The surface this nanobody covers, on an orphan protein from Alteromonadales, is built from helices. Leucines, an isoleucine and a phenylalanine form a hydrophobic patch, with amide and acidic side chains around it.

The target sequence, which may be one domain of the protein: MCVLSIIQSEVVDDTNIELLQDKLNHYLCYILDGQLEKEEPHKYALPKRIELIIGHTQTDTLTNFLEQLVPILSSENISFVLKTE

The starting nanobody: DVQLVESGGGLVQPGGSLRLSCAASGRTSGVRVMGWFRQAPGKEREFIGAIYLKAGITYYAVSEKGRFTISRDNSKNTLYLQMNSLRPEDTAVYYCAASRNVLGPDIEEPYDYWGQGTLVTVSS

In silico complex, binder last:
């Protein structure tokens, strides 16, 4: 399993969702644009999962964002896990 | 080097329908998301909806849910916006936009390319 873990220490709301989004876009482009395949082909061949680790309450902003995110990841055969703490 | 051209704007009566088109040309192979925005006079440009092209997954602004439908013609690199039940407050310039990013369909910053806009006027 190729796991990409993101630790989000701040509460996610409308003021900072763009930072999380930019970070995710960076990882997704790395996976999807051929760079992961070139640099780590053995990891590229494995099933992929993104884990978002939060230490705080899930806001409506984050919930809405994840509702958009999960179908896109699923369509690329990337699984997603939200972890608290 | 991606060009977007909107068409289909015009005058329509309240309660009417209109379909906008956005033709994409140039180096489109890296475009992952296409979206529609609008700007009414004196207001900031606002998100209407978008589509993730590979999977056909659509997103809509909450306020536009149920009235507007996004679709596409993959063979022609054309995005459509079907607008139903139009109201005078829908009067705006409508913009097509495209992004090489995967996420962020509802804000302007990730969109790399923008069309010139097409005017929709809803008036009796």
């Amino acid at each position: 399993m190729c796991v990409l873990s993101i630790i989000q220490s701040e509460v996610v709301d409308d003021t900072n969702i763009e930072l999380l989004q930019d970070k995710l876009n960076h990882y997704l482009c790395y996976i999807l644009d051929g760079q992961l395949e070139k640099e780590e082909p053995h990891k590229y061949a494995l099933p992929k999962r993104i884990e978002l680790i939060i230490g705080h309450t899930q806001t409506d902003t984050l919930t809405n964002f994840l509702e958009q995110l999960v179908p896109i990841l699923s369509s690329e055969n990337i699984s997603f896990v939200l972890k608290t703490e | 080097d991606v060009q977007l051209v909107e068409s289909g704007g015009g005058l329509v009566q309240p309660g009417g329908s209109l379909r906008l088109s956005c033709a994409a040309s140039g180096r489109t192979s890296g475009v992952r998301v296409m979206g529609w925005f609008r700007q009414a006079p004196g207001k900031e440009r606002e998100f209407i909806g978008a589509i993730y092209l590979k999977a056909g997954i659509t997103y809509y602004a909450v306020s536009e849910k149920g009235r507007f439908t996004i679709s596409r013609d993959n063979s022609k690199n054309t995005l459509y916006l079907q607008m139903n039940s139009l109201r005078p407050e829908d009067t705006a310039v409508y913009y097509c936009a495209a992004s090489r990013n995967v996420l962020g369909p509802d804000i302007e910053e990730p969109y790399d390319y923008w069309g010139q806009g097409t005017l929709v006027t809803v008036s009796s």

Every structure and binding change here comes from a computational model assessing predicted interfaces, not from measurement. Residues are numbered sequentially along each chain, without an antibody numbering scheme.

At the start, the binder's CDR1 loop reaches target Asp33, CDR2 lies along the stretch from Gln68 to Glu76, and CDR3 covers Glu18 to Leu28 and the neighbouring hydrophobic residues. Each variant makes one replacement in the best design so far, the current lead, and is compared with it.

I107R replaces a CDR3 isoleucine that rests against target Glu18. What it produces, where the target is concerned, is much tighter predicted binding. Arg107 keeps that contact, hydrogen-bonds to Gln21 and forms a salt bridge with Asp22. A positive charge probably suits this acidic corner well enough to outweigh the contacts that binder Leu103 and Gly104 lose with Gln21. This variant becomes the current lead.

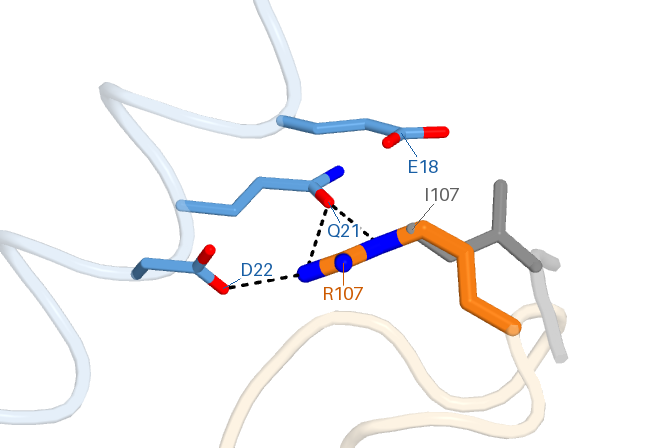
I107R, with the old side chain in gray, the new one in orange, and target Glu18, Gln21 and Asp22 in blue. Throughout, dashed lines are the polar contacts of just the one model drawn; the text goes by what most predictions agree on, which may be fewer bonds.

A55S adds a hydroxyl to a CDR2 alanine that only grazes target Ser75. The predicted call: worse. Serine gains no contact, while binder Tyr52 loses its hydrogen bond to target Glu76, Lys54 its packing against Glu76, and Ile57 its contact with Pro71. The cost may come from a shift in the surrounding loop.

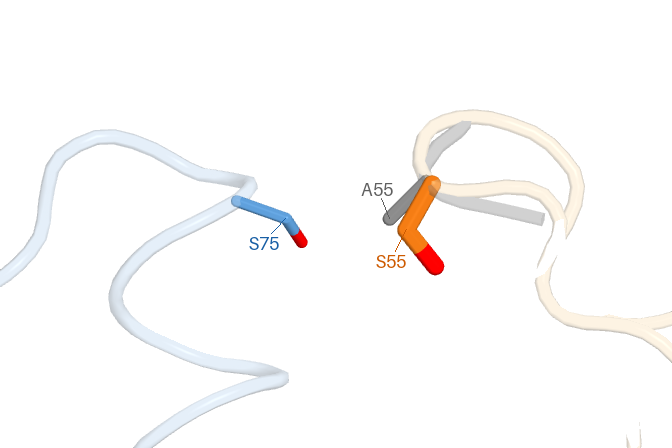
A55S beside target Ser75.

G104S puts a side chain on a CDR3 glycine that just brushes target Gln21. Modelled binding comes out far weaker than for the current lead. The nanobody can no longer be placed reliably, so there are no new contacts to read. The loop may need glycine's small size, or backbone angles that other residues adopt poorly.

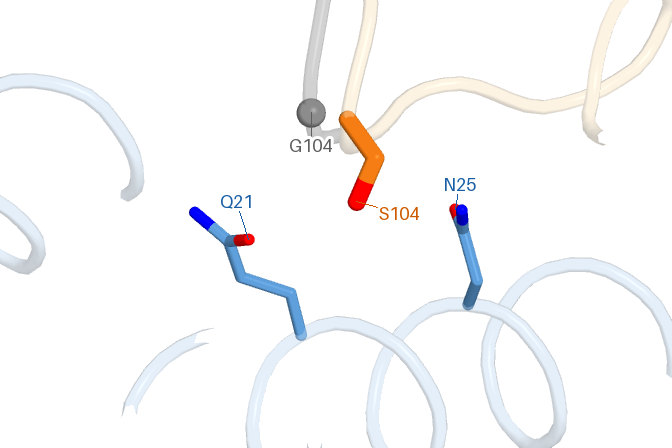
G104S with target Gln21 and Asn25.

I57V shortens a CDR2 side chain lying against target Pro71 and Ile72. What it produces is weaker predicted binding. Valine makes no lasting contact with the target, which suggests that isoleucine's extra carbon supplies the reach to this hydrophobic spot.

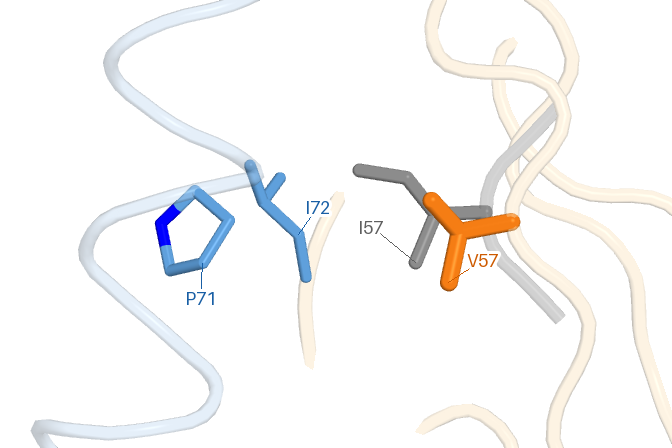
I57V next to target Pro71 and Ile72.

L103I alters the CDR3 leucine that nestles among target Leu24, Asn25, Leu28, Phe65 and Leu69, its backbone hydrogen-bonded to Asn25. The computed call: worse. Isoleucine keeps most of this but trades Leu24 for Gln21, and binder Tyr52 and Lys54 loosen their hold on target Glu76. The two side chains are equal in size, so branching nearer the backbone probably spoils the fit.

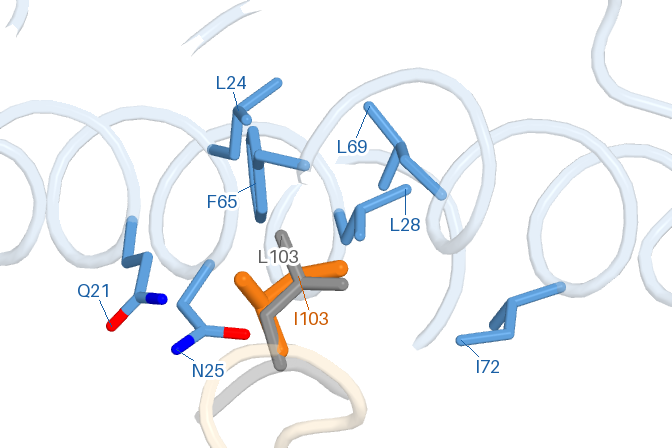
L103I among target Gln21, Leu24, Asn25, Leu28, Phe65 and Leu69.

R107F puts an aromatic ring in place of the arginine that engages target Glu18, Gln21 and Asp22. Predicted binding comes out far weaker than for the current lead, and no dependable arrangement of the complex emerges. Phenylalanine can form neither the salt bridge nor the hydrogen bond, a likely reason.

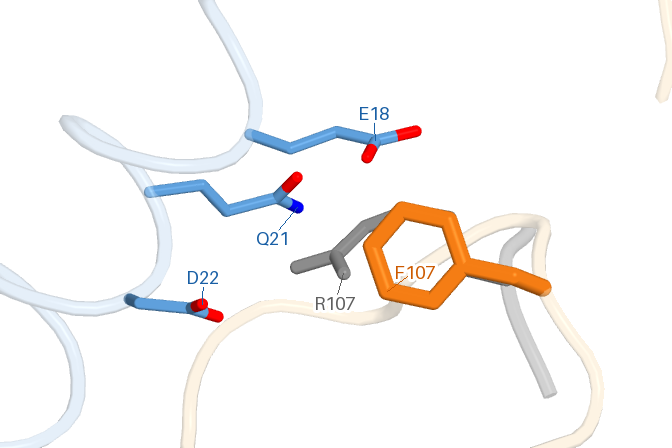
R107F with target Glu18, Gln21 and Asp22.

V102L lengthens a CDR3 valine that touches target Leu28 and hydrogen-bonds through its backbone to Asn25. What it produces in the model is tighter binding. Leucine retains both interactions and also reaches target Ile72, probably filling the space between the helices better. Binder Tyr52 loses its hydrogen bond to Glu76 and Leu103 its contact with Phe65, yet the balance is favorable, and V102L is carried forward.

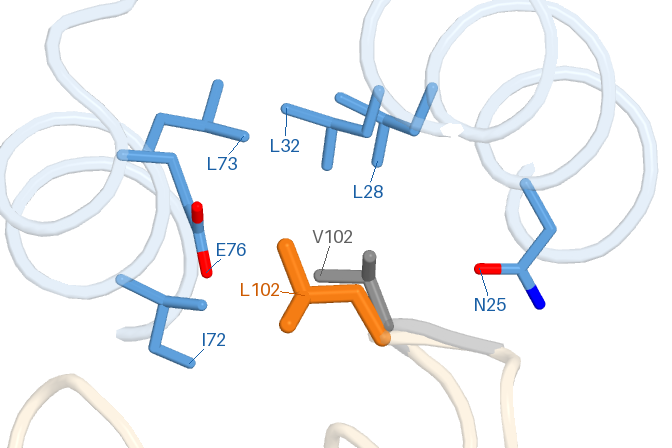
V102L among target Asn25, Leu28, Leu32 and Ile72.

A55S is now made in the lead carrying Leu102, where the alanine still only skims target Ser75. The predicted call: no real difference. Serine is just as peripheral, and alanine stays. The Tyr52 hydrogen bond that this replacement cost earlier is already absent, which may explain why the same change fares differently in a new background.

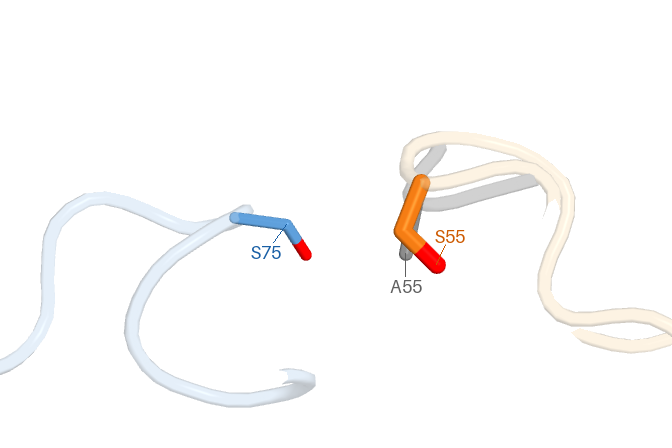
A55S in the Leu102 background, beside target Ser75.

L103Y brings a large ring to the position where leucine contacts target Leu24, Asn25, Leu28 and Leu69. Computed binding comes out far weaker than for the current lead. Tyrosine adds contacts with target Gln21, Phe65 and Leu73, and keeps the backbone bond to Asn25 while no longer packing against it. The contacts alone do not explain so large a drop; crowding or a buried hydroxyl might.

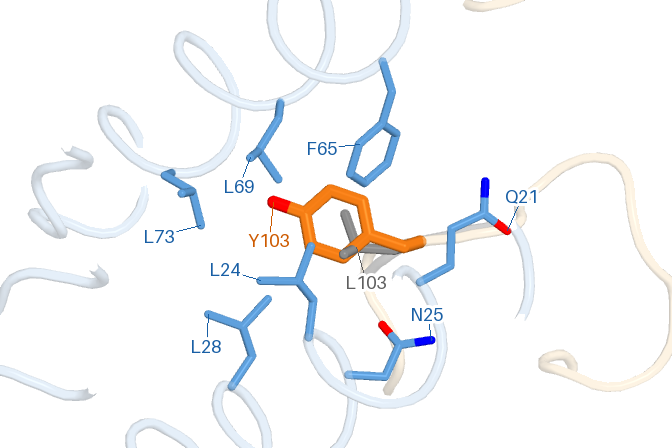
L103Y among target Gln21, Leu24, Leu28, Phe65, Leu69 and Leu73.

R107H exchanges the arginine spanning target Glu18, Gln21 and Asp22 for histidine. What it produces is much weaker predicted binding. His107 touches and hydrogen-bonds to Glu18 but loses the other partners, and binder Glu109 now sits near the like charge of Glu18. Shorter and mostly neutral, histidine probably cannot offset these acids.

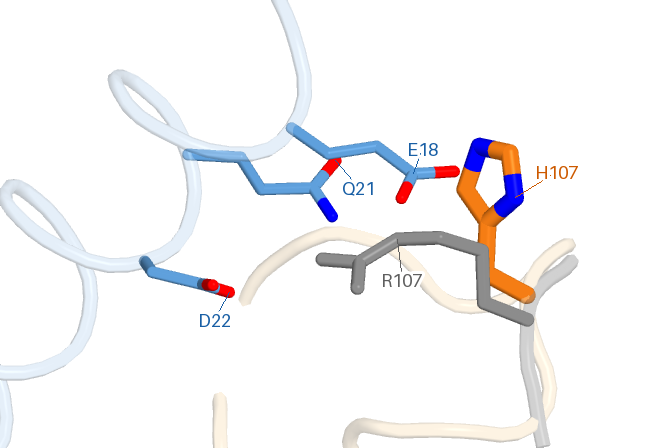
R107H facing target Glu18, Gln21 and Asp22.

Y52W enlarges a CDR2 aromatic residue that leans on target Ile72. The modelled call: better. Tryptophan holds Ile72 and extends to target Gln68. With tyrosine's hydrogen bond already gone in this lead, the broader ring plausibly adds packing at little cost. Trp52 joins Leu102 and Arg107 in the current lead.

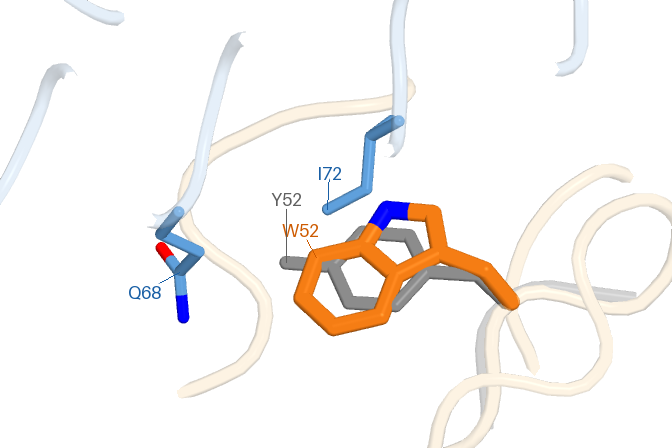
Y52W against target Gln68 and Ile72.

N101L swaps a CDR3 asparagine resting on target Asn25 for a nonpolar residue of similar size. Predicted binding comes out about equal to the current lead. Leucine makes the same contact, suggesting that the amide is dispensable, although binder Arg32 loses a hydrogen bond to the backbone of target Leu32. The lead keeps Asn101.

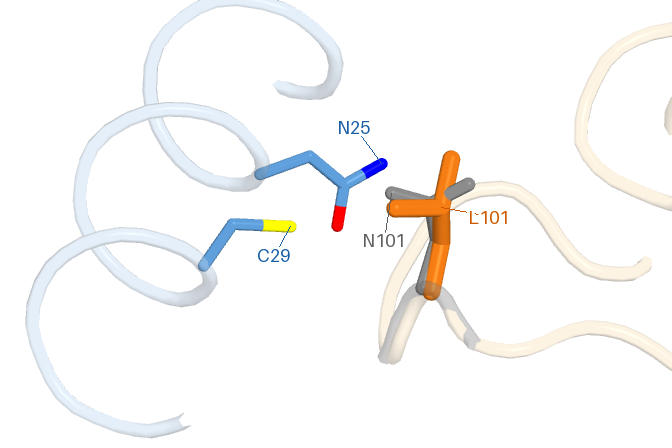
N101L near target Asn25 and Cys29.

L102P places proline where leucine bridges target Leu28 and Ile72 and bonds through its backbone to Asn25. What it produces is weaker computed binding. Of those contacts only Leu28 remains, despite some new packing by binder Lys54 and Leu103. Proline is compact and has no backbone NH to donate, which probably accounts for the lost reach and the lost hydrogen bond.

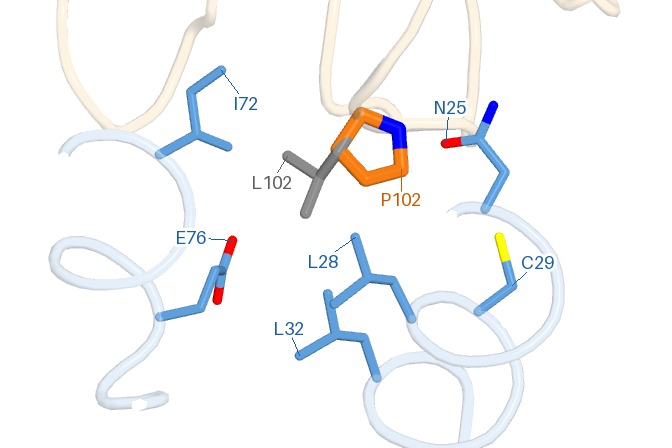
L102P with target Asn25, Leu28, Leu32 and Ile72.

R32N shortens the CDR1 arginine that forms a salt bridge with target Asp33, lies against target Leu32 and hydrogen-bonds to that residue's backbone. The predicted call: far worse. Asparagine makes only glancing contact with target Leu32 and Glu76. Binder Lys54 and Leu102 pick up some packing, apparently too little to replace arginine's charge and reach.

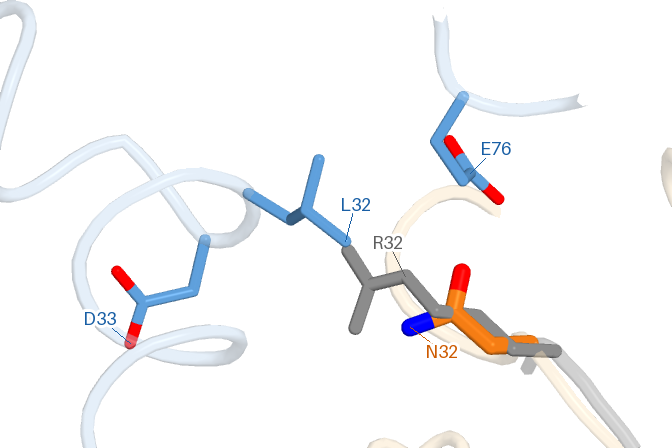
Binder replacement R32N near target Leu32, Asp33 and Glu76.

R32W substitutes a bulky ring for the same arginine, the partner of target Leu32 and Asp33. Modelled binding comes out far weaker than for the current lead. Tryptophan lies against Leu32 and Glu76 and even hydrogen-bonds to Asp33, but the salt bridge is gone. Together with R32N, this points to charge as the likely requirement.

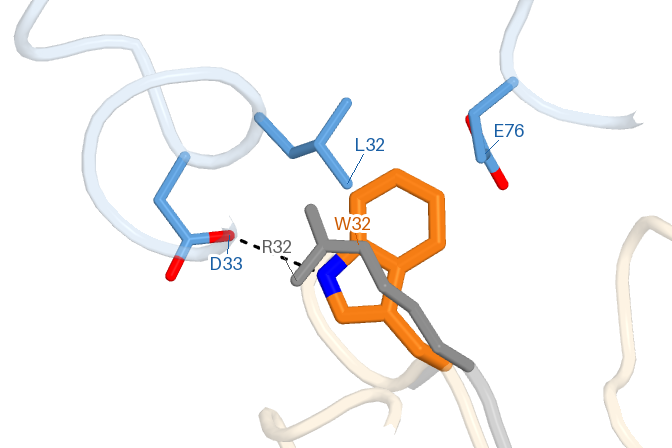
Binder replacement R32W with target Leu32, Asp33 and Glu76.

R107Y sets a hydroxyl-bearing ring where arginine meets target Glu18, Gln21 and Asp22. What it produces is weaker predicted binding. Tyrosine keeps only the packing against Glu18, while contacts shuffle elsewhere in CDR2 and CDR3. Losing the polar links to Gln21 and Asp22 is again the probable cost.

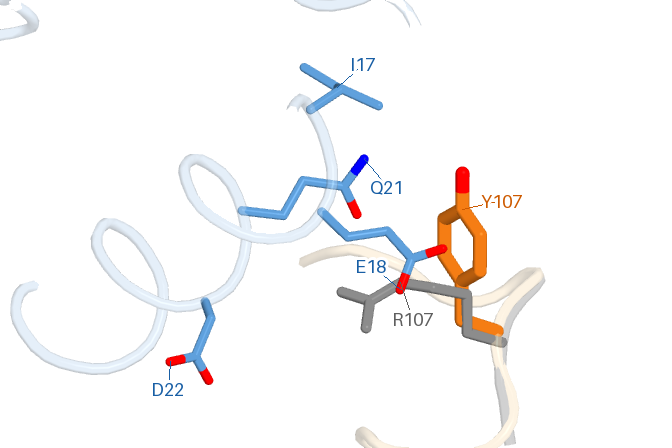
R107Y beside target Ile17, Glu18, Gln21 and Asp22.

R107N presents a small amide to target Glu18, Gln21 and Asp22 in place of that arginine. The computed call: worse. Asparagine hydrogen-bonds to Glu18 alone, so polarity without length or charge seems insufficient. The contacts do not clearly show why asparagine and tyrosine cost less than phenylalanine.

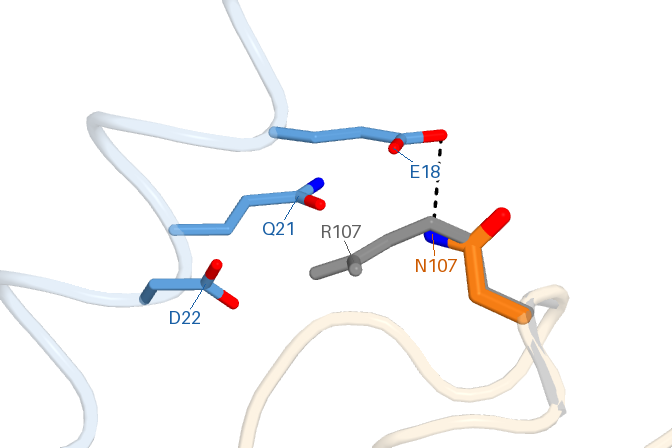
R107N with target Glu18, Gln21 and Asp22.

N101G removes the CDR3 side chain that sits against target Asn25. Predicted binding comes out far weaker than for the current lead. Glycine scarcely meets Asn25. Since leucine is tolerated here, the position probably needs some bulk, either for packing or to keep the loop from becoming too flexible.

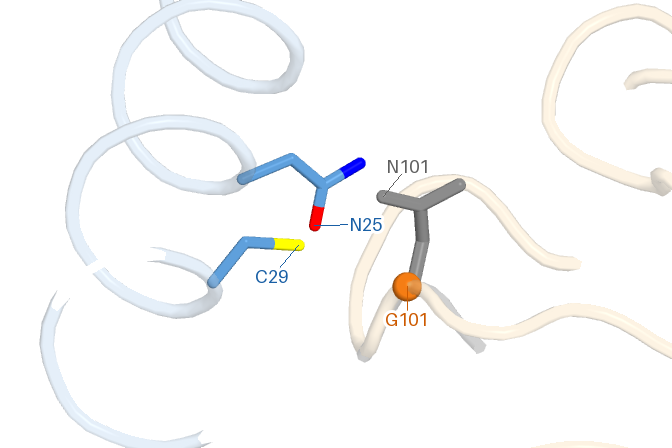
N101G near target Asn25 and Cys29.

The best design overall combines I107R, V102L and Y52W. It is predicted to bind far better than the starting nanobody, and its interface is modelled with confidence.

Its sequence: DVQLVESGGGLVQPGGSLRLSCAASGRTSGVRVMGWFRQAPGKEREFIGAIWLKAGITYYAVSEKGRFTISRDNSKNTLYLQMNSLRPEDTAVYYCAASRNLLGPDREEPYDYWGQGTLVTVSS

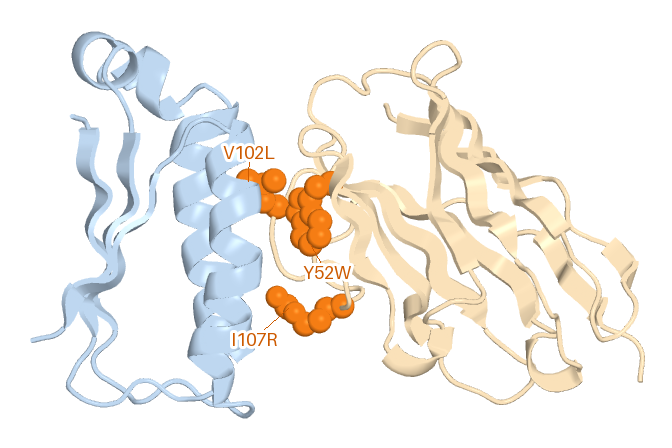
The whole final complex, with the target in pale blue, the binder in pale orange, and the side chains of Trp52, Leu102 and Arg107 as orange spheres.

For this target, the predictions favor a closely fitted hydrophobic centre flanked by long, positively charged side chains. Binder Arg107 pairs with target Asp22 while touching Glu18 and Gln21, and binder Arg32 pairs with target Asp33; every replacement tried for either arginine lowers predicted binding. Binder Lys54 and Arg100 add salt bridges to target Glu76 and Asp33 respectively, though no variant tests them.

In the centre, the predictions favor leucine at binder positions 102 and 103, together covering target Leu24, Leu28, Leu69 and Ile72 with their backbones bonded to Asn25. Alongside them, they favor tryptophan at 52 against target Gln68 and Ile72, isoleucine at 57 to reach Pro71, a side chain the size of asparagine or leucine at 101, and glycine at 104. Serine at 55 offers no predicted gain. The changes to avoid are neutral residues at 32 or 107, glycine at 101, proline at 102, isoleucine or tyrosine at 103, serine at 104, and a shorter side chain at 57.